# Designing a minibinder against a MarR family regulator

An arginine on a target helix, near two alanines and a leucine, gives this site both charged and nonpolar character. The target is a MarR family DNA-binding transcriptional regulator from Actinacidiphila alni, possibly just one domain of it.

Target sequence: MTEESTDPTAELLELARQMSEPIRRLSVLWSRAQTRVNPQLSTQQMRVLEGVDASPGVNLTSLAKTLDLGVPAASRLCDRLEAAGLLDRRGSAHNRREITLATTGRGRDLLEKVSAQRRSDLAAVLRDLTPRRRRELLRALQALQECLP

Starting binder, 71 residues: SADERGRAFLDRLLGRFVREHERRRPSMTEAEIVALMRRYRRELVREGRARGASEDSIWEVLFALFRAFFP

Predicted complex (target, then binder):
Amino acid sequence: MTEESTDPTAELLELARQMSEPIRRLSVLWSRAQTRVNPQLSTQQMRVLEGVDASPGVNLTSLAKTLDLGVPAASRLCDRLEAAGLLDRRGSAHNRREITLATTGRGRDLLEKVSAQRRSDLAAVLRDLTPRRRRELLRALQALQECLP
Amino acid sequence: SADERGRAFLDRLLGRFVREHERRRPSMTEAEIVALMRRYRRELVREGRARGASEDSIWEVLFALFRAFFP
């Protein structure tokens, strides 16, 4: 029978409890950037726009899956962003029923403004760490990123 | 400046579009709302450029319209 000696659930739950406040504060810092860029998008609008920008030419169904959204919800968000001029819908030359998505120049400009604000906000916080601790933090975050689903 | 005057015109046009949208919204489908937003965007861009509004001013007004349509 399989032994449980390699599953320290209680220790991991306590560590996760201790990490909760730092994570929440970092999340606030991250979200603050998009509220300081005019115009503001909702969290779901931002997720869609960023998802399309990361994968130009993505179709709606693939985007919905990547973002863990229902296809109808993803469709409405894309239609609204397209109507606002942040997103383009394109037909394939070989399959007019397949709709692919791309950011517009205005969509990319908005995303760059948000990205620049996030970099500035994070850099200000990192200034208070030593160069060694900055590198340690980066390595730890990169390792965690590899474990995320 | 030309940008300030153009922006003032766009703000008035925005107000008209928002009021029209509010009057019509209860009788409109999602597809109709999206189509109306598209139409108003085209008009705001055209009018803003014709009146010397900067691209940034035009964009700020467009985003205010977007928030009014899809809060």

All structures and binding effects here come from computation, with nothing measured in the laboratory. Each design makes replacements in the binder and is compared with the parent sequence, the best one so far.

## Met37Lys/Phe70Tyr

Q: Met37, on binder helix 2, packs against target Ala83 and Ala84, while Phe70, in the binder's closing loop, rests on target Arg80. What do lysine and tyrosine do here?

A: The pair is predicted to destabilize the complex greatly, and no reliable pose emerges. A charge beside the alanines or an added ring hydroxyl could be responsible.

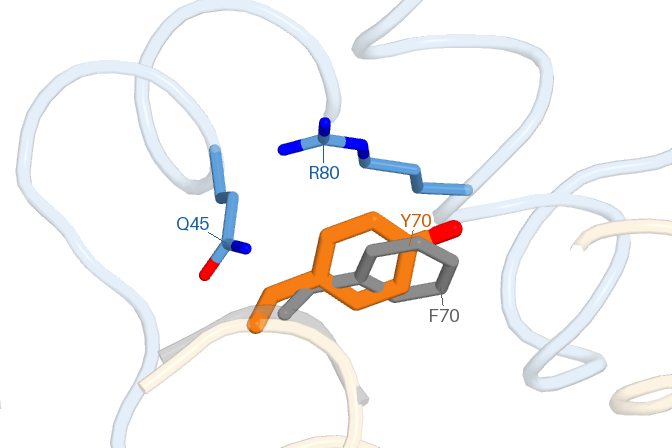
Phe70Tyr overlaid on the parent's pose near Gln45 and Arg80, with the old side chain gray, the new one orange and target residues blue. Only one of the repeated predictions is pictured each time, with dashes for its possible hydrogen bonds; the discussion ignores those that don't recur across predictions.

## Phe63Arg/Phe66Leu/Arg67His

Q: On binder helix 3, Phe63 contacts target Pro39 and Leu86, Phe66 contacts target Leu41, Gln45 and Ala84, and Arg67 grazes the target loop around Gln40. How does replacing all three fare?

A: It is predicted to destabilize the complex, leaving the binder's placement uncertain. Arginine probably suits this nonpolar patch poorly, though the other replacements may contribute.

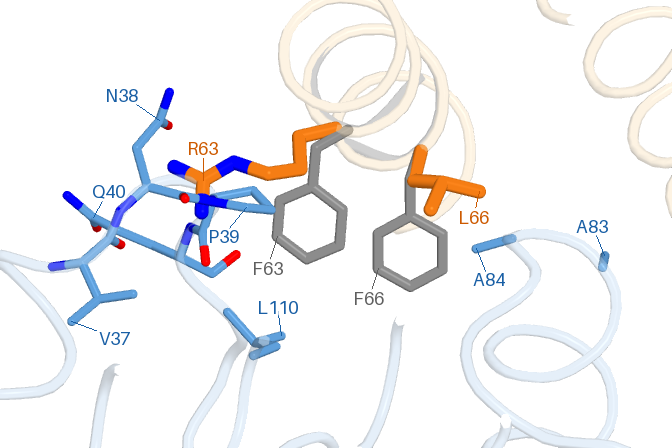
Phe63Arg and Phe66Leu overlaid on the parent's pose near target Pro39, Gln40 and Ala84.

## Met37Trp/Phe70Tyr

Q: What if tryptophan takes Met37's place against target Ala83 and Ala84, with tyrosine again replacing Phe70 beside target Arg80?

A: Strong destabilization is predicted, with no dependable pose. Tryptophan may be too bulky, but the tyrosine shared with the first design is also a suspect.

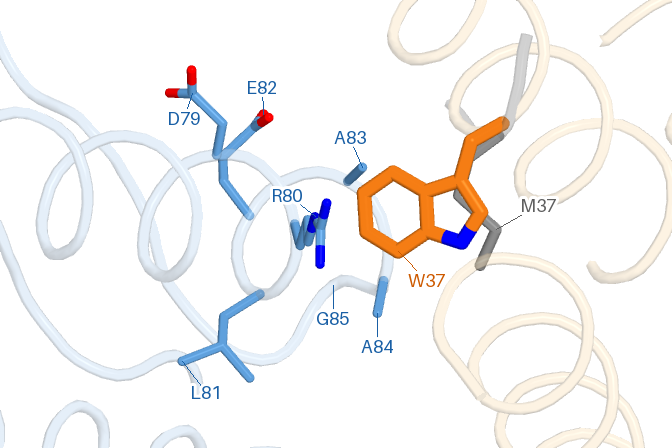
Met37Trp overlaid on the parent's pose near target Arg80, Ala83 and Ala84.

## Phe63Glu/Phe66Leu

Q: These two binder rings cover a target patch that includes Pro39, Leu41, Ala84 and Leu86. What follows from glutamate and leucine?

A: They are predicted to destabilize the complex severely. No trustworthy contacts can be read, but burying a carboxylate while shrinking a nearby hydrophobic side chain is likely costly.

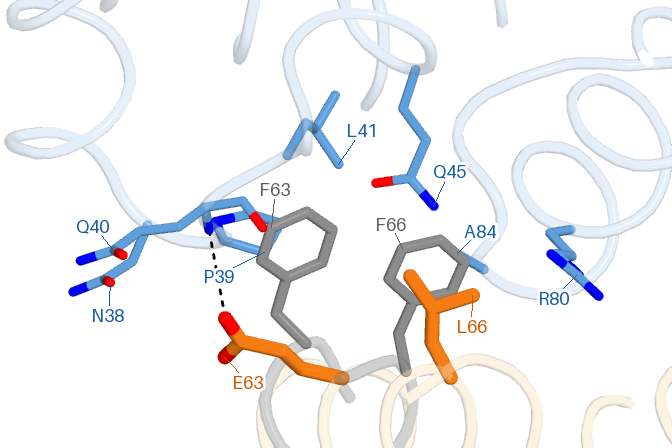
Phe63Glu and Phe66Leu near target Pro39, Leu41, Gln45 and Ala84.

## Glu30Asp

Q: Glu30, on binder helix 2, forms a salt bridge with target Arg80. What does an acid one carbon shorter do?

A: Aspartate is predicted to destabilize the complex, and the pose becomes uncertain. In this parent, its shorter reach may make the bridge harder to form.

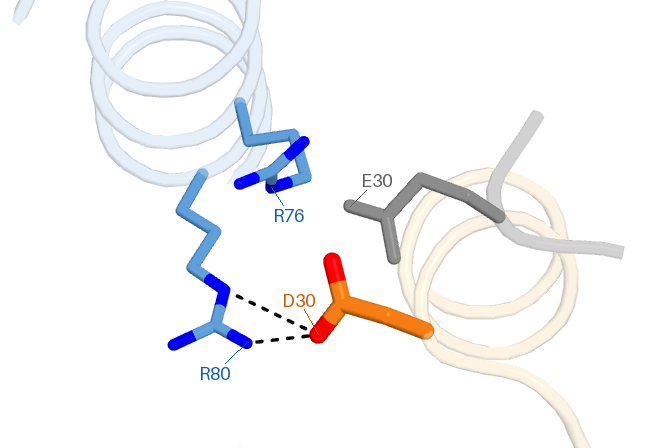
Glu30Asp beside target Arg76 and Arg80.

## Phe63Met

Q: Binder Phe63 lies against target Pro39 and Leu86. How does methionine compare?

A: Methionine is predicted to stabilize the complex, and this design becomes the parent sequence. Met63 touches target Pro39 and Ala84. Binder Phe70 gains a backbone hydrogen bond to target Gln45, while binder Arg41 loses contact with target Gly85. A flexible nonpolar chain may let the helix settle more comfortably than a rigid ring does.

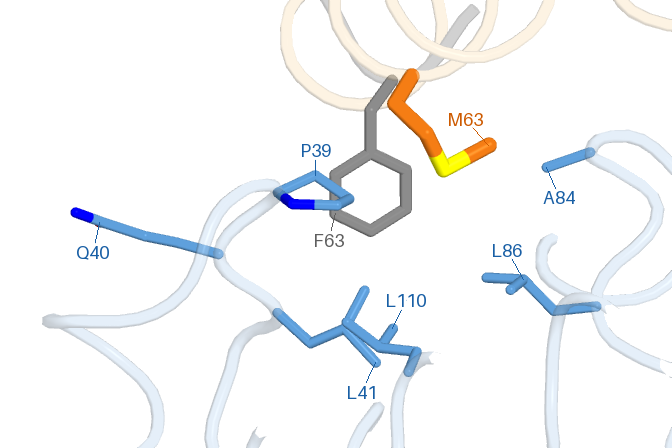
Phe63Met among target Pro39, Leu41, Ala84 and Leu86.

## Glu30Lys/Arg41Leu/Phe70Gln

Q: Binder Glu30 pairs with target Arg80 and touches Arg76. Arg41, on binder helix 2, hydrogen-bonds to the backbone of target Glu82 and touches Ala84. Binder Phe70 meets target Gln45 and Arg80. What happens when all three change?

A: A large destabilization of the complex is predicted, without a credible pose. Lysine would face two positive charges, leucine's side chain cannot hydrogen-bond, and glutamine lacks a ring. Any of these could matter.

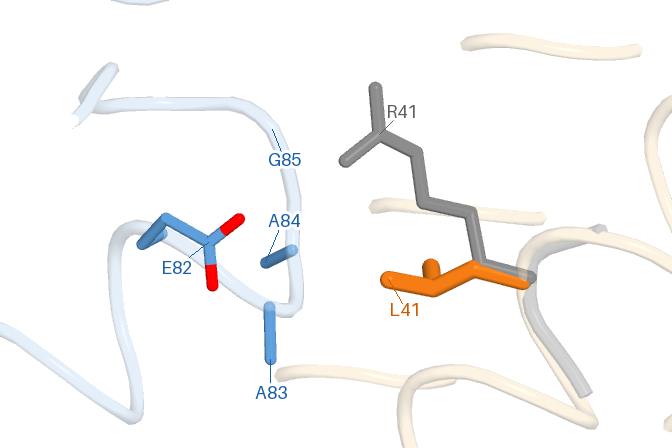
Arg41Leu overlaid on the parent's pose near target Glu82, Ala83 and Ala84.

## Glu30Asp with Met63 present

Q: Binder Glu30 contacts target Arg76 and Arg80. How does aspartate fare in this parent?

A: Here it is predicted to destabilize the complex sharply, again leaving placement unclear. Keeping the charge is not enough in this setting, perhaps because of reach.

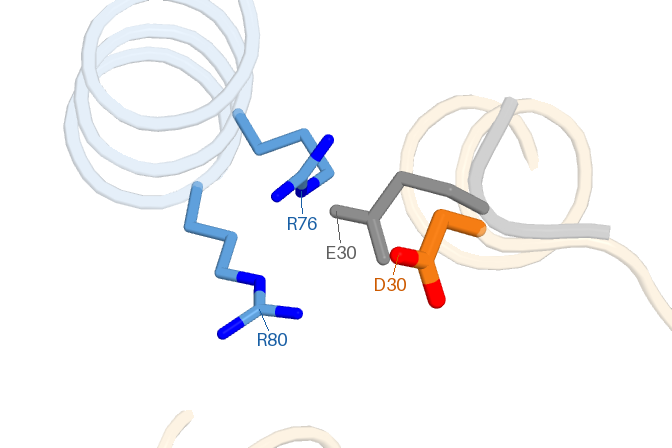
Glu30Asp near target Arg76 and Arg80.

## Phe9Tyr/Arg16Pro/Trp59Phe

Q: Phe9 and Arg16, on binder helix 1, have no lasting target contact. Trp59, on helix 3, leans on target Leu86 and Arg106. What is the combined effect of replacing them?

A: Together the replacements are predicted to stabilize the complex, and all three are carried forward. Phe59 keeps both contacts and adds target Pro39, while binder Met37 loses target Ala84. Tyr9 and Pro16 stay off the interface, though proline could reshape helix 1. The source of the gain is unresolved.

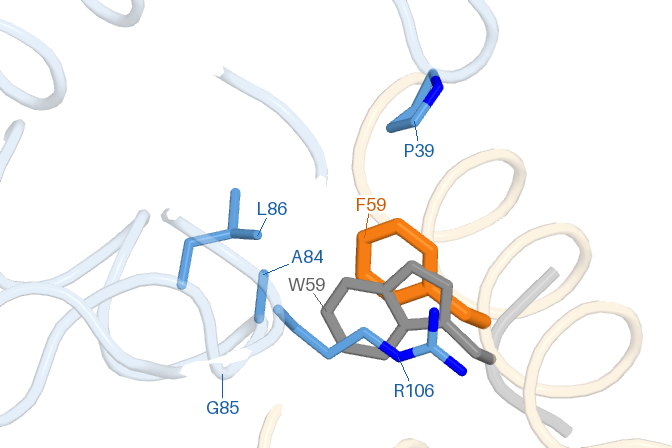
Trp59Phe near target Pro39, Leu86 and Arg106.

## Met37Phe/Phe59Trp

Q: Binder Met37 now touches only target Ala83, and binder Phe59 touches target Pro39, Leu86 and Arg106. What do larger side chains at both positions bring?

A: They are predicted to stabilize the complex greatly, making this the new parent sequence. Phe37 spans target Ala83 and Ala84, whose small side chains plausibly leave room for a flat ring. Trp59 gives up Pro39. Two hydrogen bonds also disappear: binder Arg41 to the backbone of target Glu82, and the backbone of binder Glu55 to target Arg106.

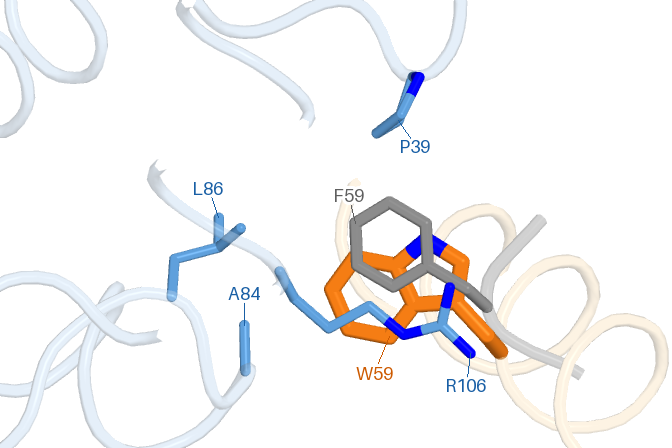
Phe59Trp near target Pro39, Leu86 and Arg106.

## Trp59Phe

Q: Binder Trp59 sits against target Leu86 and Arg106. What does phenylalanine do on its own?

A: Predicted stability is essentially unchanged, so the parent sequence stays. The Pro39 contact and the Glu55 hydrogen bond return without evident benefit. Since either ring serves here, the preceding gain most likely comes from Phe37.

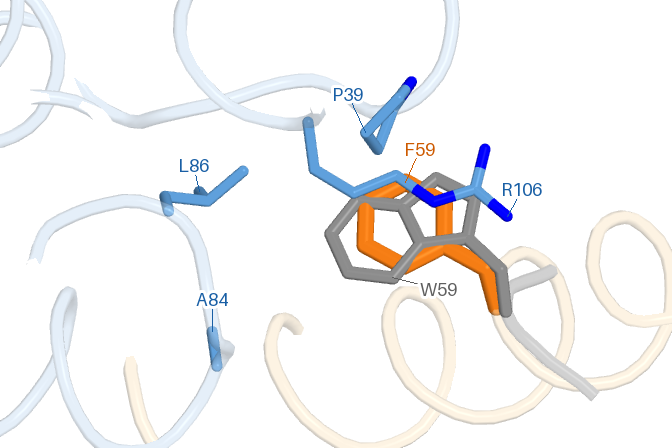
Trp59Phe beside target Pro39, Ala84, Leu86 and Arg106.

## Glu30Arg/Phe66Met

Q: Binder Glu30 bridges to target Arg80, and binder Phe66 nestles among target Leu41, Gln45, Arg80 and Ala84. How do arginine and methionine fare?

A: The design is predicted to destabilize the complex heavily and has no well-defined pose. Charge repulsion at position 30 and loss of the ring's broad packing are both plausible causes.

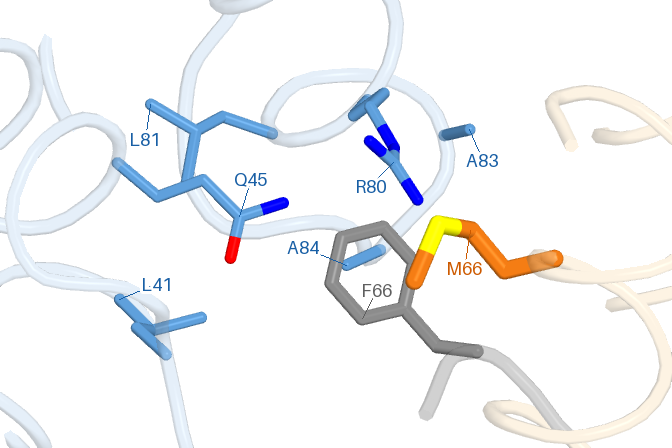
Phe66Met among target Leu41, Gln45, Arg80 and Ala84.

## Trp59Glu/Phe66Arg/Phe70Tyr

Q: Binder Trp59 covers target Leu86 and Arg106, Phe66 lies by target Leu41 and Ala84, and Phe70 by target Arg80. What results from two charges and a hydroxyl?

A: The prediction is a strongly destabilized complex with no reliable arrangement. Glutamate might pair with Arg106, but stripping two rings from nonpolar surface probably costs more.

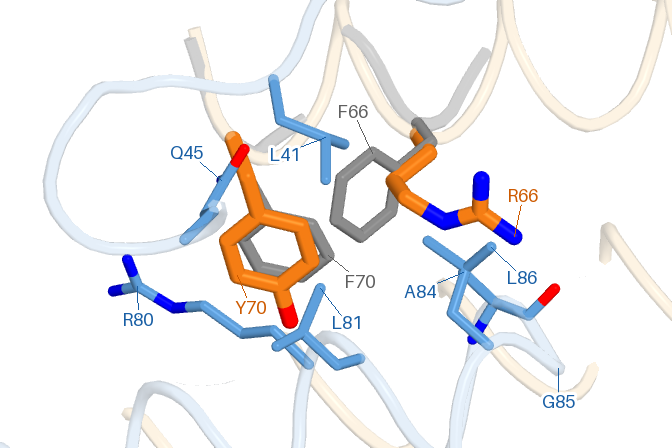
Phe66Arg and Phe70Tyr overlaid on the parent's pose near target Leu41, Gln45, Arg80 and Ala84.

## Arg67Ala

Q: Binder Arg67 packs against Gln40 in a target loop. What does trimming it to alanine do?

A: The trim is predicted to destabilize the complex. Ala67 makes no persistent target contact, suggesting that the long side chain adds useful packing at this edge.

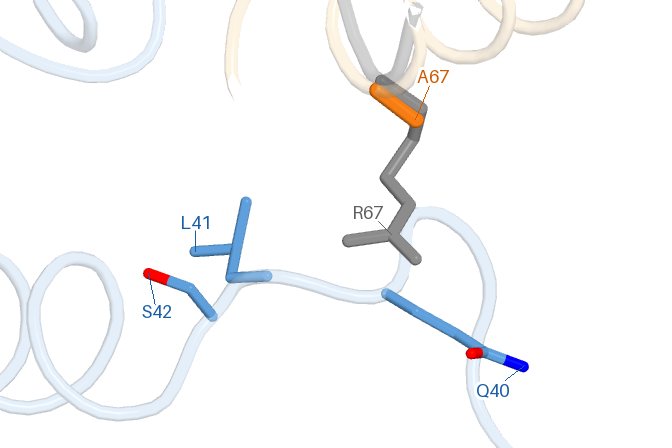
Arg67Ala near target Gln40, Leu41 and Ser42.

## Glu55Met/Phe70Tyr

Q: Glu55, on binder helix 3, only brushes target Arg106. Binder Phe70 rests on target Arg80 and bonds through its backbone to Gln45. How do methionine and tyrosine compare?

A: They are predicted to destabilize the complex markedly, with no convincing pose. Every design containing Tyr70 fares very poorly, which casts suspicion on its hydroxyl, although it is never tried alone.

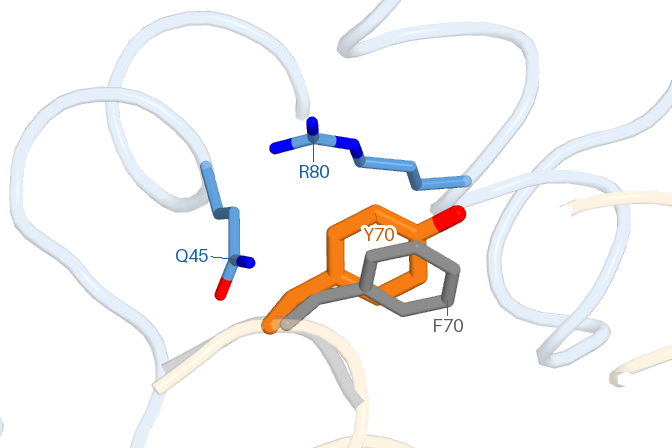
Phe70Tyr overlaid on the parent's pose near target Gln45 and Arg80.

## Glu30Asp/Trp59Phe

Q: Binder Glu30 meets target Arg76 and Arg80, while binder Trp59 meets target Leu86 and Arg106. What happens when both shrink?

A: Predicted stability stays about level, and the parent sequence is retained. Both new residues keep those contacts, including the salt bridge. Binder Glu55 regains its hydrogen bond, binder Phe37 loses target Ala84, and binder Arg25 no longer sits close to the like charge of target Arg80. Aspartate can therefore reach in this model, so its earlier cost seems to depend on the surrounding sequence.

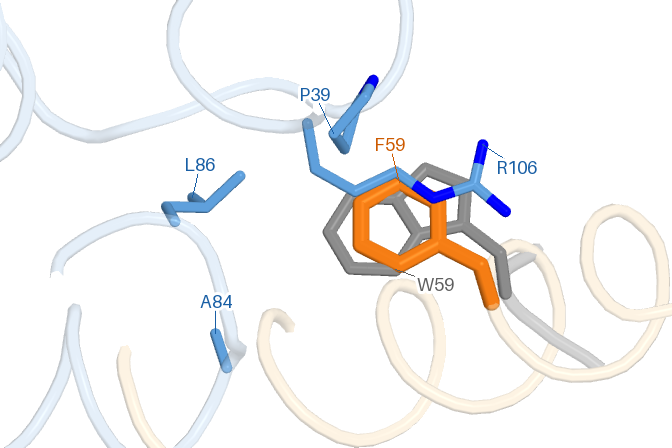
Trp59Phe near target Pro39, Leu86 and Arg106.

## What this target wants

The best design carries Phe9Tyr/Arg16Pro/Met37Phe/Phe63Met. It is predicted to form a far more stable complex than the starting binder, with a confidently modelled interface.

Final sequence: SADERGRAYLDRLLGPFVREHERRRPSMTEAEIVALFRRYRRELVREGRARGASEDSIWEVLMALFRAFFP

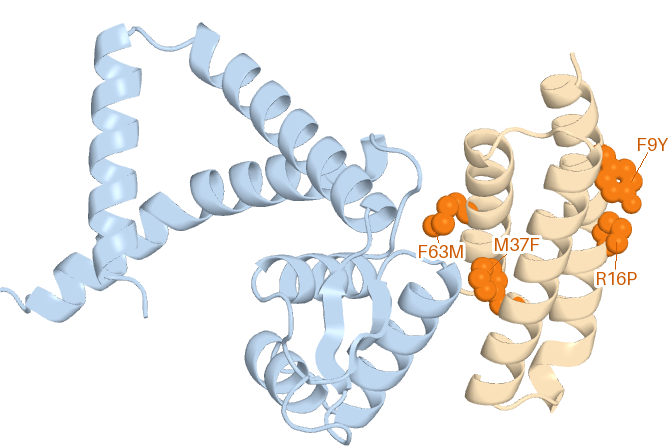
The whole final complex, with the target pale blue, the binder pale orange and side chains that differ from the start as orange spheres.

The predictions favor a nonpolar center: phenylalanine at binder position 37 over target Ala83 and Ala84, methionine at 63 against Pro39, and tryptophan or phenylalanine at 59 against Leu86 and Arg106. They also favor keeping binder Phe66 and Phe70 by target Gln45 and Arg80, though neither is replaced alone.

Around that center, they favor an acid at binder position 30 facing target Arg80, with glutamate more dependable than aspartate, and Arg67's long side chain against target Gln40. The model also retains salt bridges from binder Arg38 to target Glu82 and binder Asp56 to target Arg106, both untested, plus a hydrogen bond from binder Arg41 to the backbone of target Ala83.

On the evidence of combined replacements, the predictions argue against positive charge at binder position 30, charges at 37, 59, 63 or 66, and tyrosine at 70.